# Tuning a helical minibinder against a putative pre-16S rRNA nuclease

The target, a putative pre-16S rRNA nuclease from a Verrucomicrobiota bacterium: MNPILALDFGRVRIGAAISDELQLLAHPLETIPATERAPSRVAEIVREKKVDHVVTGIPRRMDGQIGAAATEVLQFVEKLREILPCPVVPWDERLTTAAAHRALRDAGKKTRQTRGYVDQVAAQMILQSYLDRRAAKGE

The starting binder, 89 residues long: SEEAKELLRSGERFVRVRRAALREARRRMEEAKASGGSKEALEKAERFAESYKIKMKFMKFQRIDKFGFKDEAEFDRFIARVERRMARQ

Here is the predicted structure of the unmutated complex.
Amino acid sequence: MNPILALDFGRVRIGAAISDELQLLAHPLETIPATERAPSRVAEIVREKKVDHVVTGIPRRMDGQIGAAATEVLQFVEKLREILPCPVVPWDERLTTAAAHRALRDAGKKTRQTRGYVDQVAAQMILQSYLDRRAAKGE
Amino acid sequence: SEEAKELLRSGERFVRVRRAALREARRRMEEAKASGGSKEALEKAERFAESYKIKMKFMKFQRIDKFGFKDEAEFDRFIARVERRMARQ
Repeated sequence: MNPILALDFGRVRIGAAISDELQLLAHPLETIPATERAPSRVAEIVREKKVDHVVTGIPRRMDGQIGAAATEVLQFVEKLREILPCPVVPWDERLTTAAAHRALRDAGKKTRQTRGYVDQVAAQMILQSYLDRRAAKGE
Repeated sequence: SEEAKELLRSGERFVRVRRAALREARRRMEEAKASGGSKEALEKAERFAESYKIKMKFMKFQRIDKFGFKDEAEFDRFIARVERRMARQ
């Protein structure tokens, strides 16, 4: 199998995480500046790492409505789909948010080092949740 | 029951991911040392190890919430039972 790449889109920075070839373990990868170059950088990673597909977390409101933040992510997804040779999967991260906040708070003494690190860890948690959900469904 | 099977599979997944994370953290640290052990290489390996610890806490809190565990201790006892069961196979 090939790795899965996850992106945690933000207006300034995009956190990236990648799985192993068995799609079991998520790793932090890099932080990508959210510029016009970002789609091209993702395409380079996809080619270099032979990525199977890309997952992009969609920040939904707790009431399930799609807000301005989710719209920005979907626009980024469309840009990626124009240039990537693999599928791009938007993924609902509502269930991920509370557990992620608890995990980061629990680790609090260490997570204030750099924003790039936090972005990558956030992408890693998105990816791990996605991998676990796929395994539960037998995919 | 289907609920019990889902819980067991979720626990088995947690054990498998934890084992993989520990192996990978160890491998990266050994690789950093073998490449000369520069401060930068060692710090990078430590950051990976820290990321896996945070991720495992995330996976634990997700499962506590989803399956209604009382606290981390109850979850940890459940995982210990799952790991013993896996070892008998």

The site combined a loop and strand of the target, Q23 to P28, with helical surfaces between T96 and A135. The binder laid its second helix across this site, while its first helix reached the target's L24, L25 and D132.

All structures and binding changes here came from computation, not from the lab. Each round was built on, and compared with, the best design so far, called the reference.

## Along the second helix

In round 1, the F48T/F61Y variant was predicted to bind more strongly than the starting design. The binder's T48 still rested on target P28, as F48 had. Y61 kept the ring's packing against target A99, R102 and A103, and hydrogen-bonded to D106, which lost its salt bridge to binder K57. A hydroxyl suits that acidic neighbor, but neither substitution was tested alone. Both were carried into the new reference.

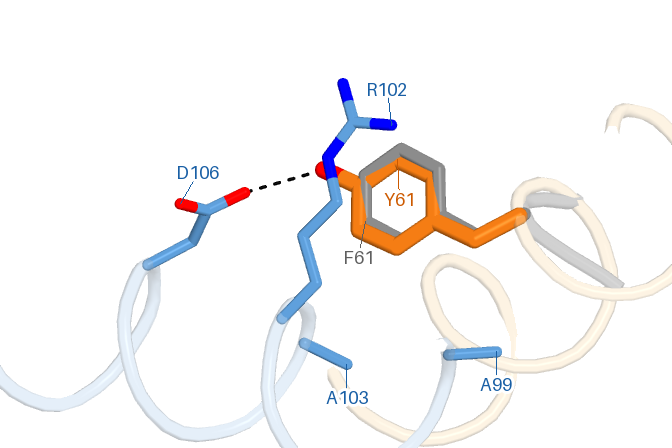
F61Y beside target A99, R102, A103 and D106, with the old side chain gray, the new one orange and target residues blue. These views use one predicted model apiece and draw its polar contacts as dashes; the text counts only contacts that most of the models share.

T48I, placed in the reference in round 2, left predicted binding about where it was. Threonine had packed against target P28, whereas isoleucine only grazed it, and binder S51 picked up contact with the proline. Extra hydrophobicity apparently offered little here, and T48 stayed.

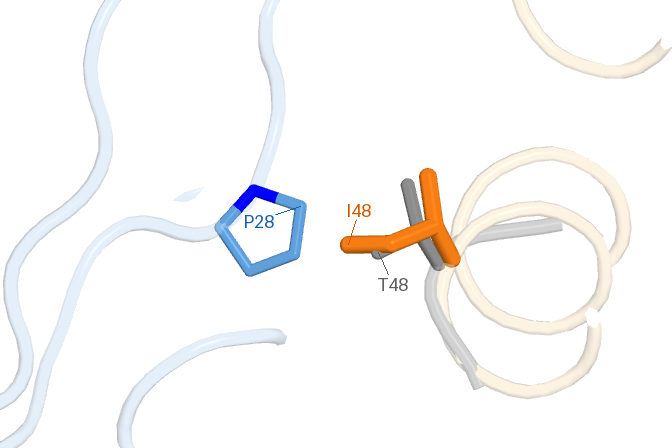
T48I next to target P28.

For predicted binding, round 3's A49K/Y61D was highly detrimental, and the variant could not be placed reliably on the target. The binder's A49 had made no steady contact, but Y61 had covered target A99, R102 and A103. Aspartate removed that ring and would bring a negative charge near target D106. That was a plausible cause, although A49K may have contributed.

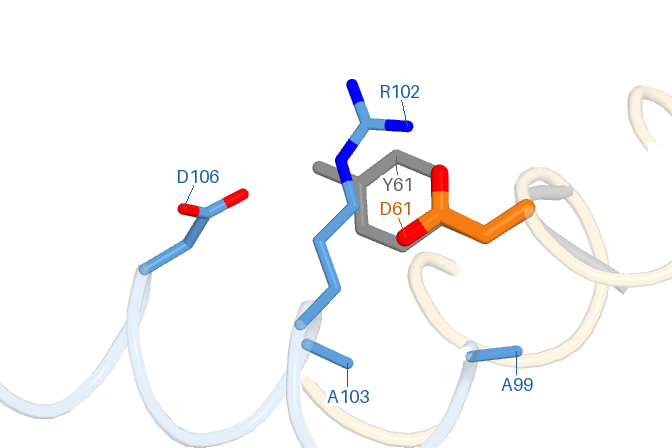
Y61D laid onto the earlier design's pose, with target A99, R102, A103 and D106.

Round 4's Y52M variant was a weaker predicted binder than the reference. Tyrosine had packed on target L25 and hydrogen-bonded to H27; methionine touched both but lost the bond. A new bond from binder R28 to H27 did not make up the difference, suggesting that tyrosine's ring and hydroxyl suited this spot better than a flexible nonpolar chain.

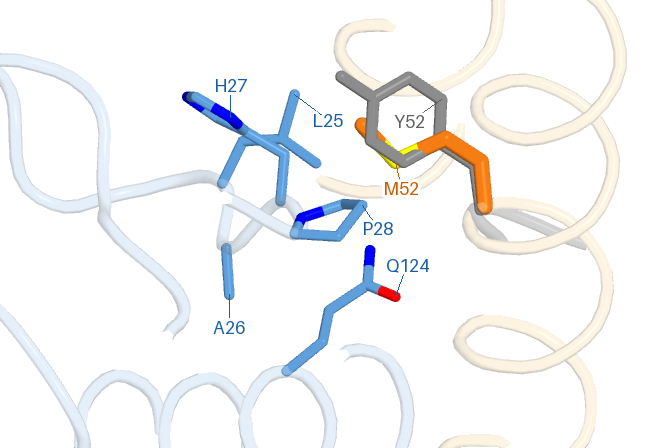
Y52M among target L25, A26, H27, P28 and Q124.

In round 5, T48M/K55F shifted predicted binding sharply for the worse. The binder's M48 kept the contact with target P28. F55 still packed on target Q124 and Q128, but traded A26 for L25 and lost lysine's hydrogen bond to Q128. Binder R13 and E24 also lost contacts with the target loop. A rigid ring may have fitted poorly at 55, though its effect could not be separated from that of T48M.

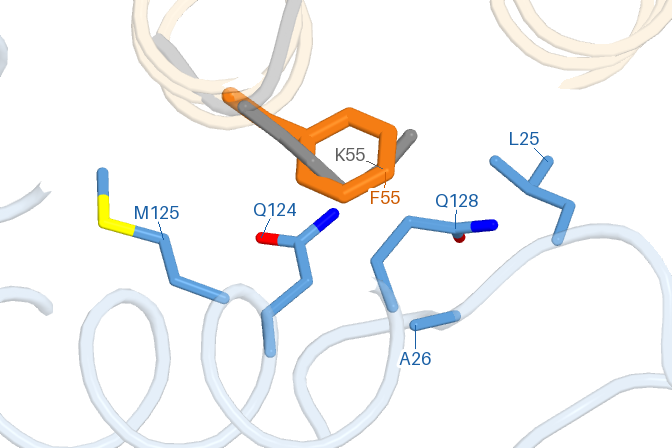
K55F with target L25, A26, Q124, M125 and Q128.

Y61A, in round 6, was severely detrimental to predicted binding, leaving no dependable bound arrangement. This single substitution removed both the ring that lay on target A99, R102 and A103 and the hydroxyl that bonded to D106. Since phenylalanine had also supported a bound model, while neither alanine nor the aspartate variant did, the aromatic ring looked like the main requirement.

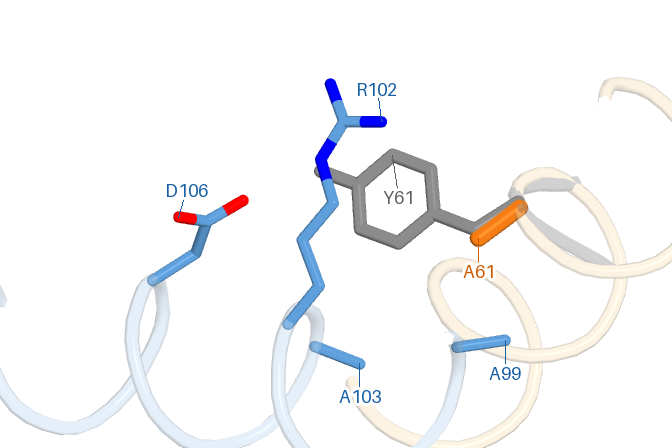
Y61A laid onto the earlier design's pose, facing target A99, R102, A103 and D106.

## The first helix and the target loop

Round 7's R13Q variant was predicted to bind about as well as the reference. Arginine had formed a salt bridge with target D132, bonded to the backbone of Q23 and L24, and packed on L24 and A135. Glutamine touched only D132, through packing and a hydrogen bond. New contacts from binder R16 to target L24 and binder V17 to target Q128 may have compensated. R13 was retained.

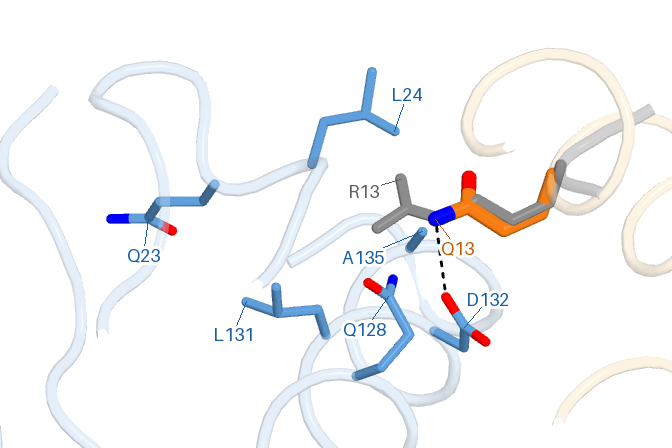
R13Q near target Q23, L24, D132 and A135.

E24S, in round 8, left modelled binding essentially unchanged. Glutamate had lain against target L25 and H27, while the shorter serine just brushed L25. H27 lost its hydrogen bond to binder Y52 and gained one from binder R28, so that particular Y52 bond did not seem indispensable. The reference kept E24.

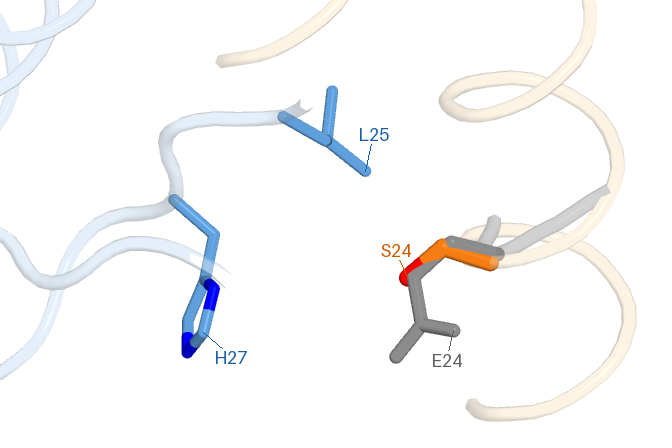
E24S beside target L25 and H27.

As far as predicted binding went, V17Y/T48S in round 9 was very damaging, and no trustworthy complex emerged. The binder's V17 had packed on target L24, and T48 on P28. Tyrosine may have been too large beside the loop, and serine lacked threonine's methyl group, but the pair left the cause unresolved.

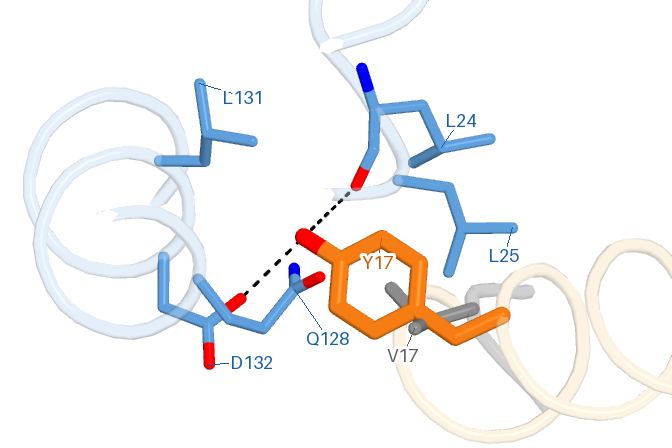
V17Y with target L24, L25, Q128, L131 and D132.

The A20S/R47K variant of round 10 was roughly equivalent to the reference in predicted binding and was not kept. The binder's S20 held on to target L25 but lost alanine's contact with L24. K47 preserved arginine's packing and backbone hydrogen bond with target Y117, and added a bond to the backbone of R112. Binder E50 also bonded to target T111, yet these additions brought no clear gain.

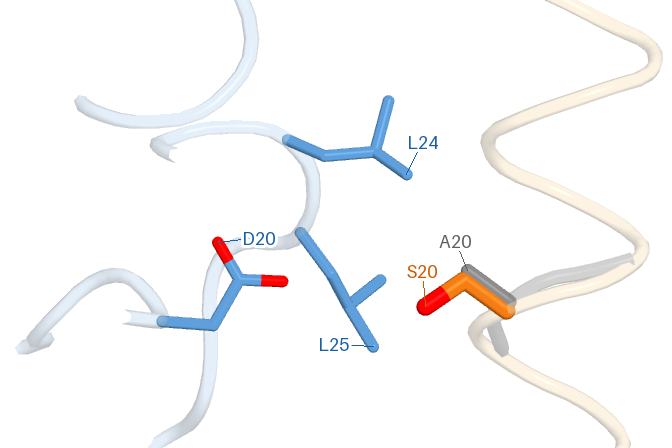
The binder's A20S near target D20, L24 and L25.

## The middle of the second helix

Round 11's S51T/I54K pushed predicted binding far below the reference, with no credible placement on the target. The binder's S51 had hydrogen-bonded to target Y117 and Q124, and I54 had packed among A103, A107, Y117 and V121. Lysine would put a charge in that largely nonpolar patch, while threonine's methyl could crowd a close polar contact. Either might have been responsible.

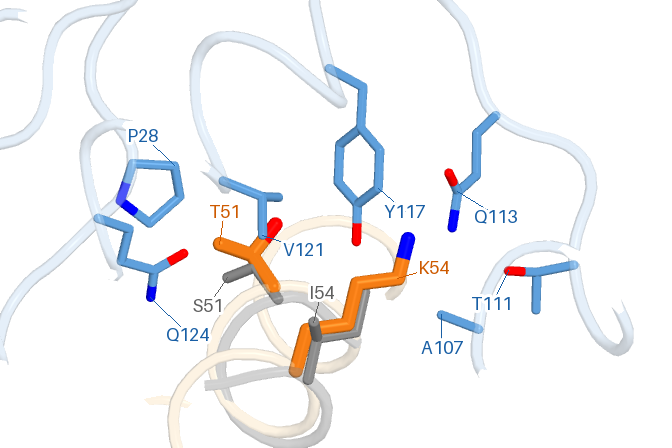
S51T/I54K laid onto the earlier design's pose, with target A107, Y117, V121 and Q124.

In round 12, T48N/F58W was strongly detrimental to predicted binding. The binder's N48 scarcely reached target P28. F58 had sat among target T96, A99, A100, M125 and S129, and tryptophan kept all of these but A100. Binder I54 also lost target V121, and binder K55 lost A26, as though the larger ring had displaced its neighbors.

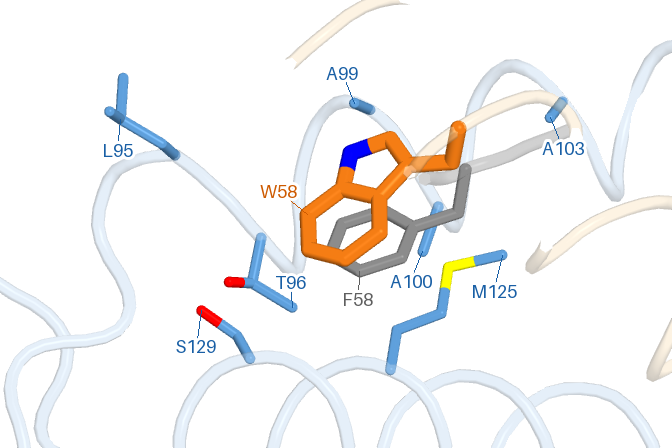
F58W among target T96, A99, A100, M125 and S129.

Round 13's R47K/F58W variant was also predicted to bind far more weakly than the reference. This time tryptophan lost target T96 and reached Q128. Binder K47 only skimmed target T114 and Y117, and binder Q62 lost its hydrogen bond to target S129. Because R47K had been tolerated alongside A20S, tryptophan was the likelier cause, perhaps by overfilling the pocket.

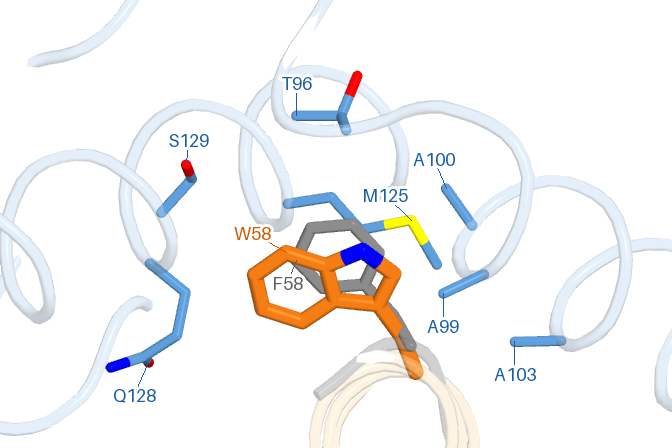
F58W with target T96, A99, A100, M125, Q128 and S129.

S51E/F58M, in round 14, greatly worsened predicted binding, and the bound position became uncertain. Glutamate put a longer, charged chain where binder S51 had fitted against target Y117 and Q124. Methionine gave up the flat ring that had lain between target A100 and M125. Both changes could have hurt, and their shares remained unknown.

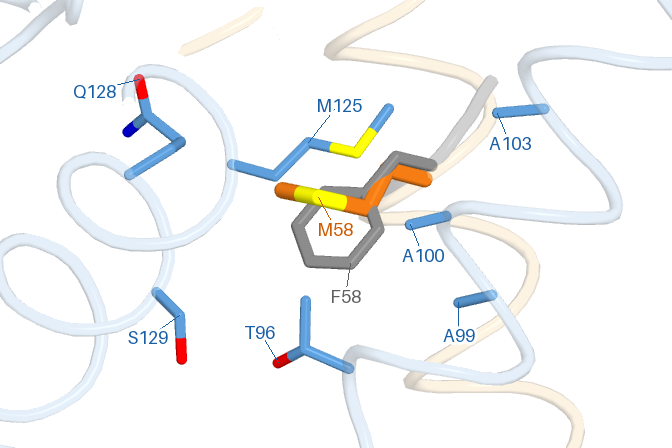
F58M amid target T96, A99, A100, M125 and S129.

For predicted binding, round 15's K55I was beneficial, and it entered the reference. Isoleucine gave up lysine's contact with target A26 and its hydrogen bond to Q128, but kept packing on Q124 and Q128 and added M125. The gain came despite binder R13 and A20 losing some loop contacts. A compact nonpolar chain probably suited this surface better than a charged one, and the lost bond alone was therefore unlikely to explain the earlier K55F variant.

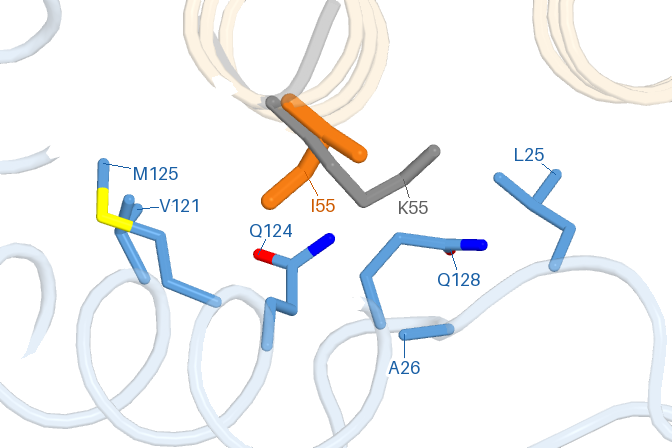
K55I with target A26, Q124, M125 and Q128.

In round 16, the A20S/E50K variant was predicted to match the new reference and was not adopted. Alanine and serine at binder position 20 both made only glancing contact with the target loop. Binder E50 had brushed target A107 and Y117, and lysine brushed Y117 alone. Both positions sat at the rim, which may explain why even a charge reversal mattered little.

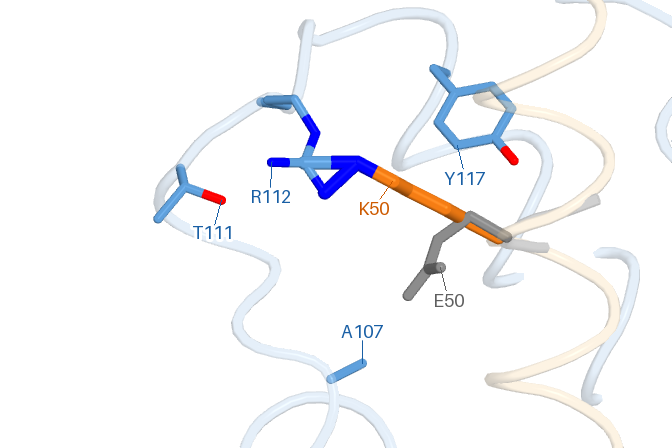
E50K near target A107, T111, R112 and Y117.

## The interface as a whole

The best design carried F48T/K55I/F61Y. It was predicted to bind far better than the starting design, with a confidently modelled interface.

Its sequence: SEEAKELLRSGERFVRVRRAALREARRRMEEAKASGGSKEALEKAERTAESYKIIMKFMKYQRIDKFGFKDEAEFDRFIARVERRMARQ

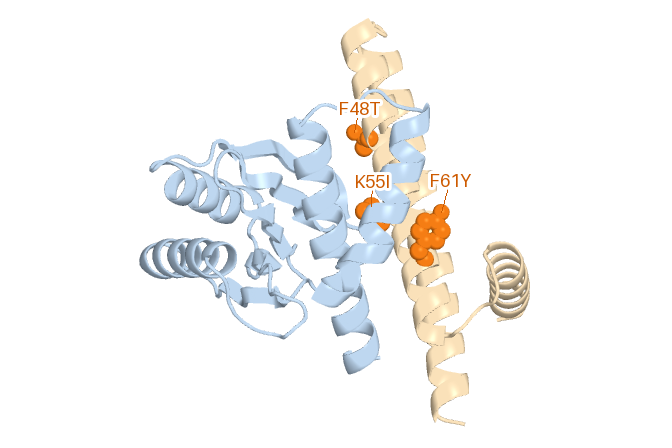
The final complex, with the target pale blue, the binder pale orange and the side chains that differ from the start as orange spheres.

The predictions favored an interface carried by the binder's second helix: an aromatic ring at 61, with tyrosine able to reach target D106; tyrosine at 52 against target L25 and H27; and isoleucine at 55 against target M125. Paired substitutions gave less direct support for phenylalanine at 58, isoleucine at 54, serine at 51 and valine at 17. Threonine or isoleucine served at 48, while binder positions 13, 20, 24, 47 and 50 tolerated the polar replacements tried.

The models argued most clearly against removing the ring at 61, and also against methionine at 52. More tentatively, they disfavored tryptophan or methionine at 58, bulky rings at 17 or 55, and charges at 51 or 54, where closely fitting, uncharged side chains seemed to suit this target best.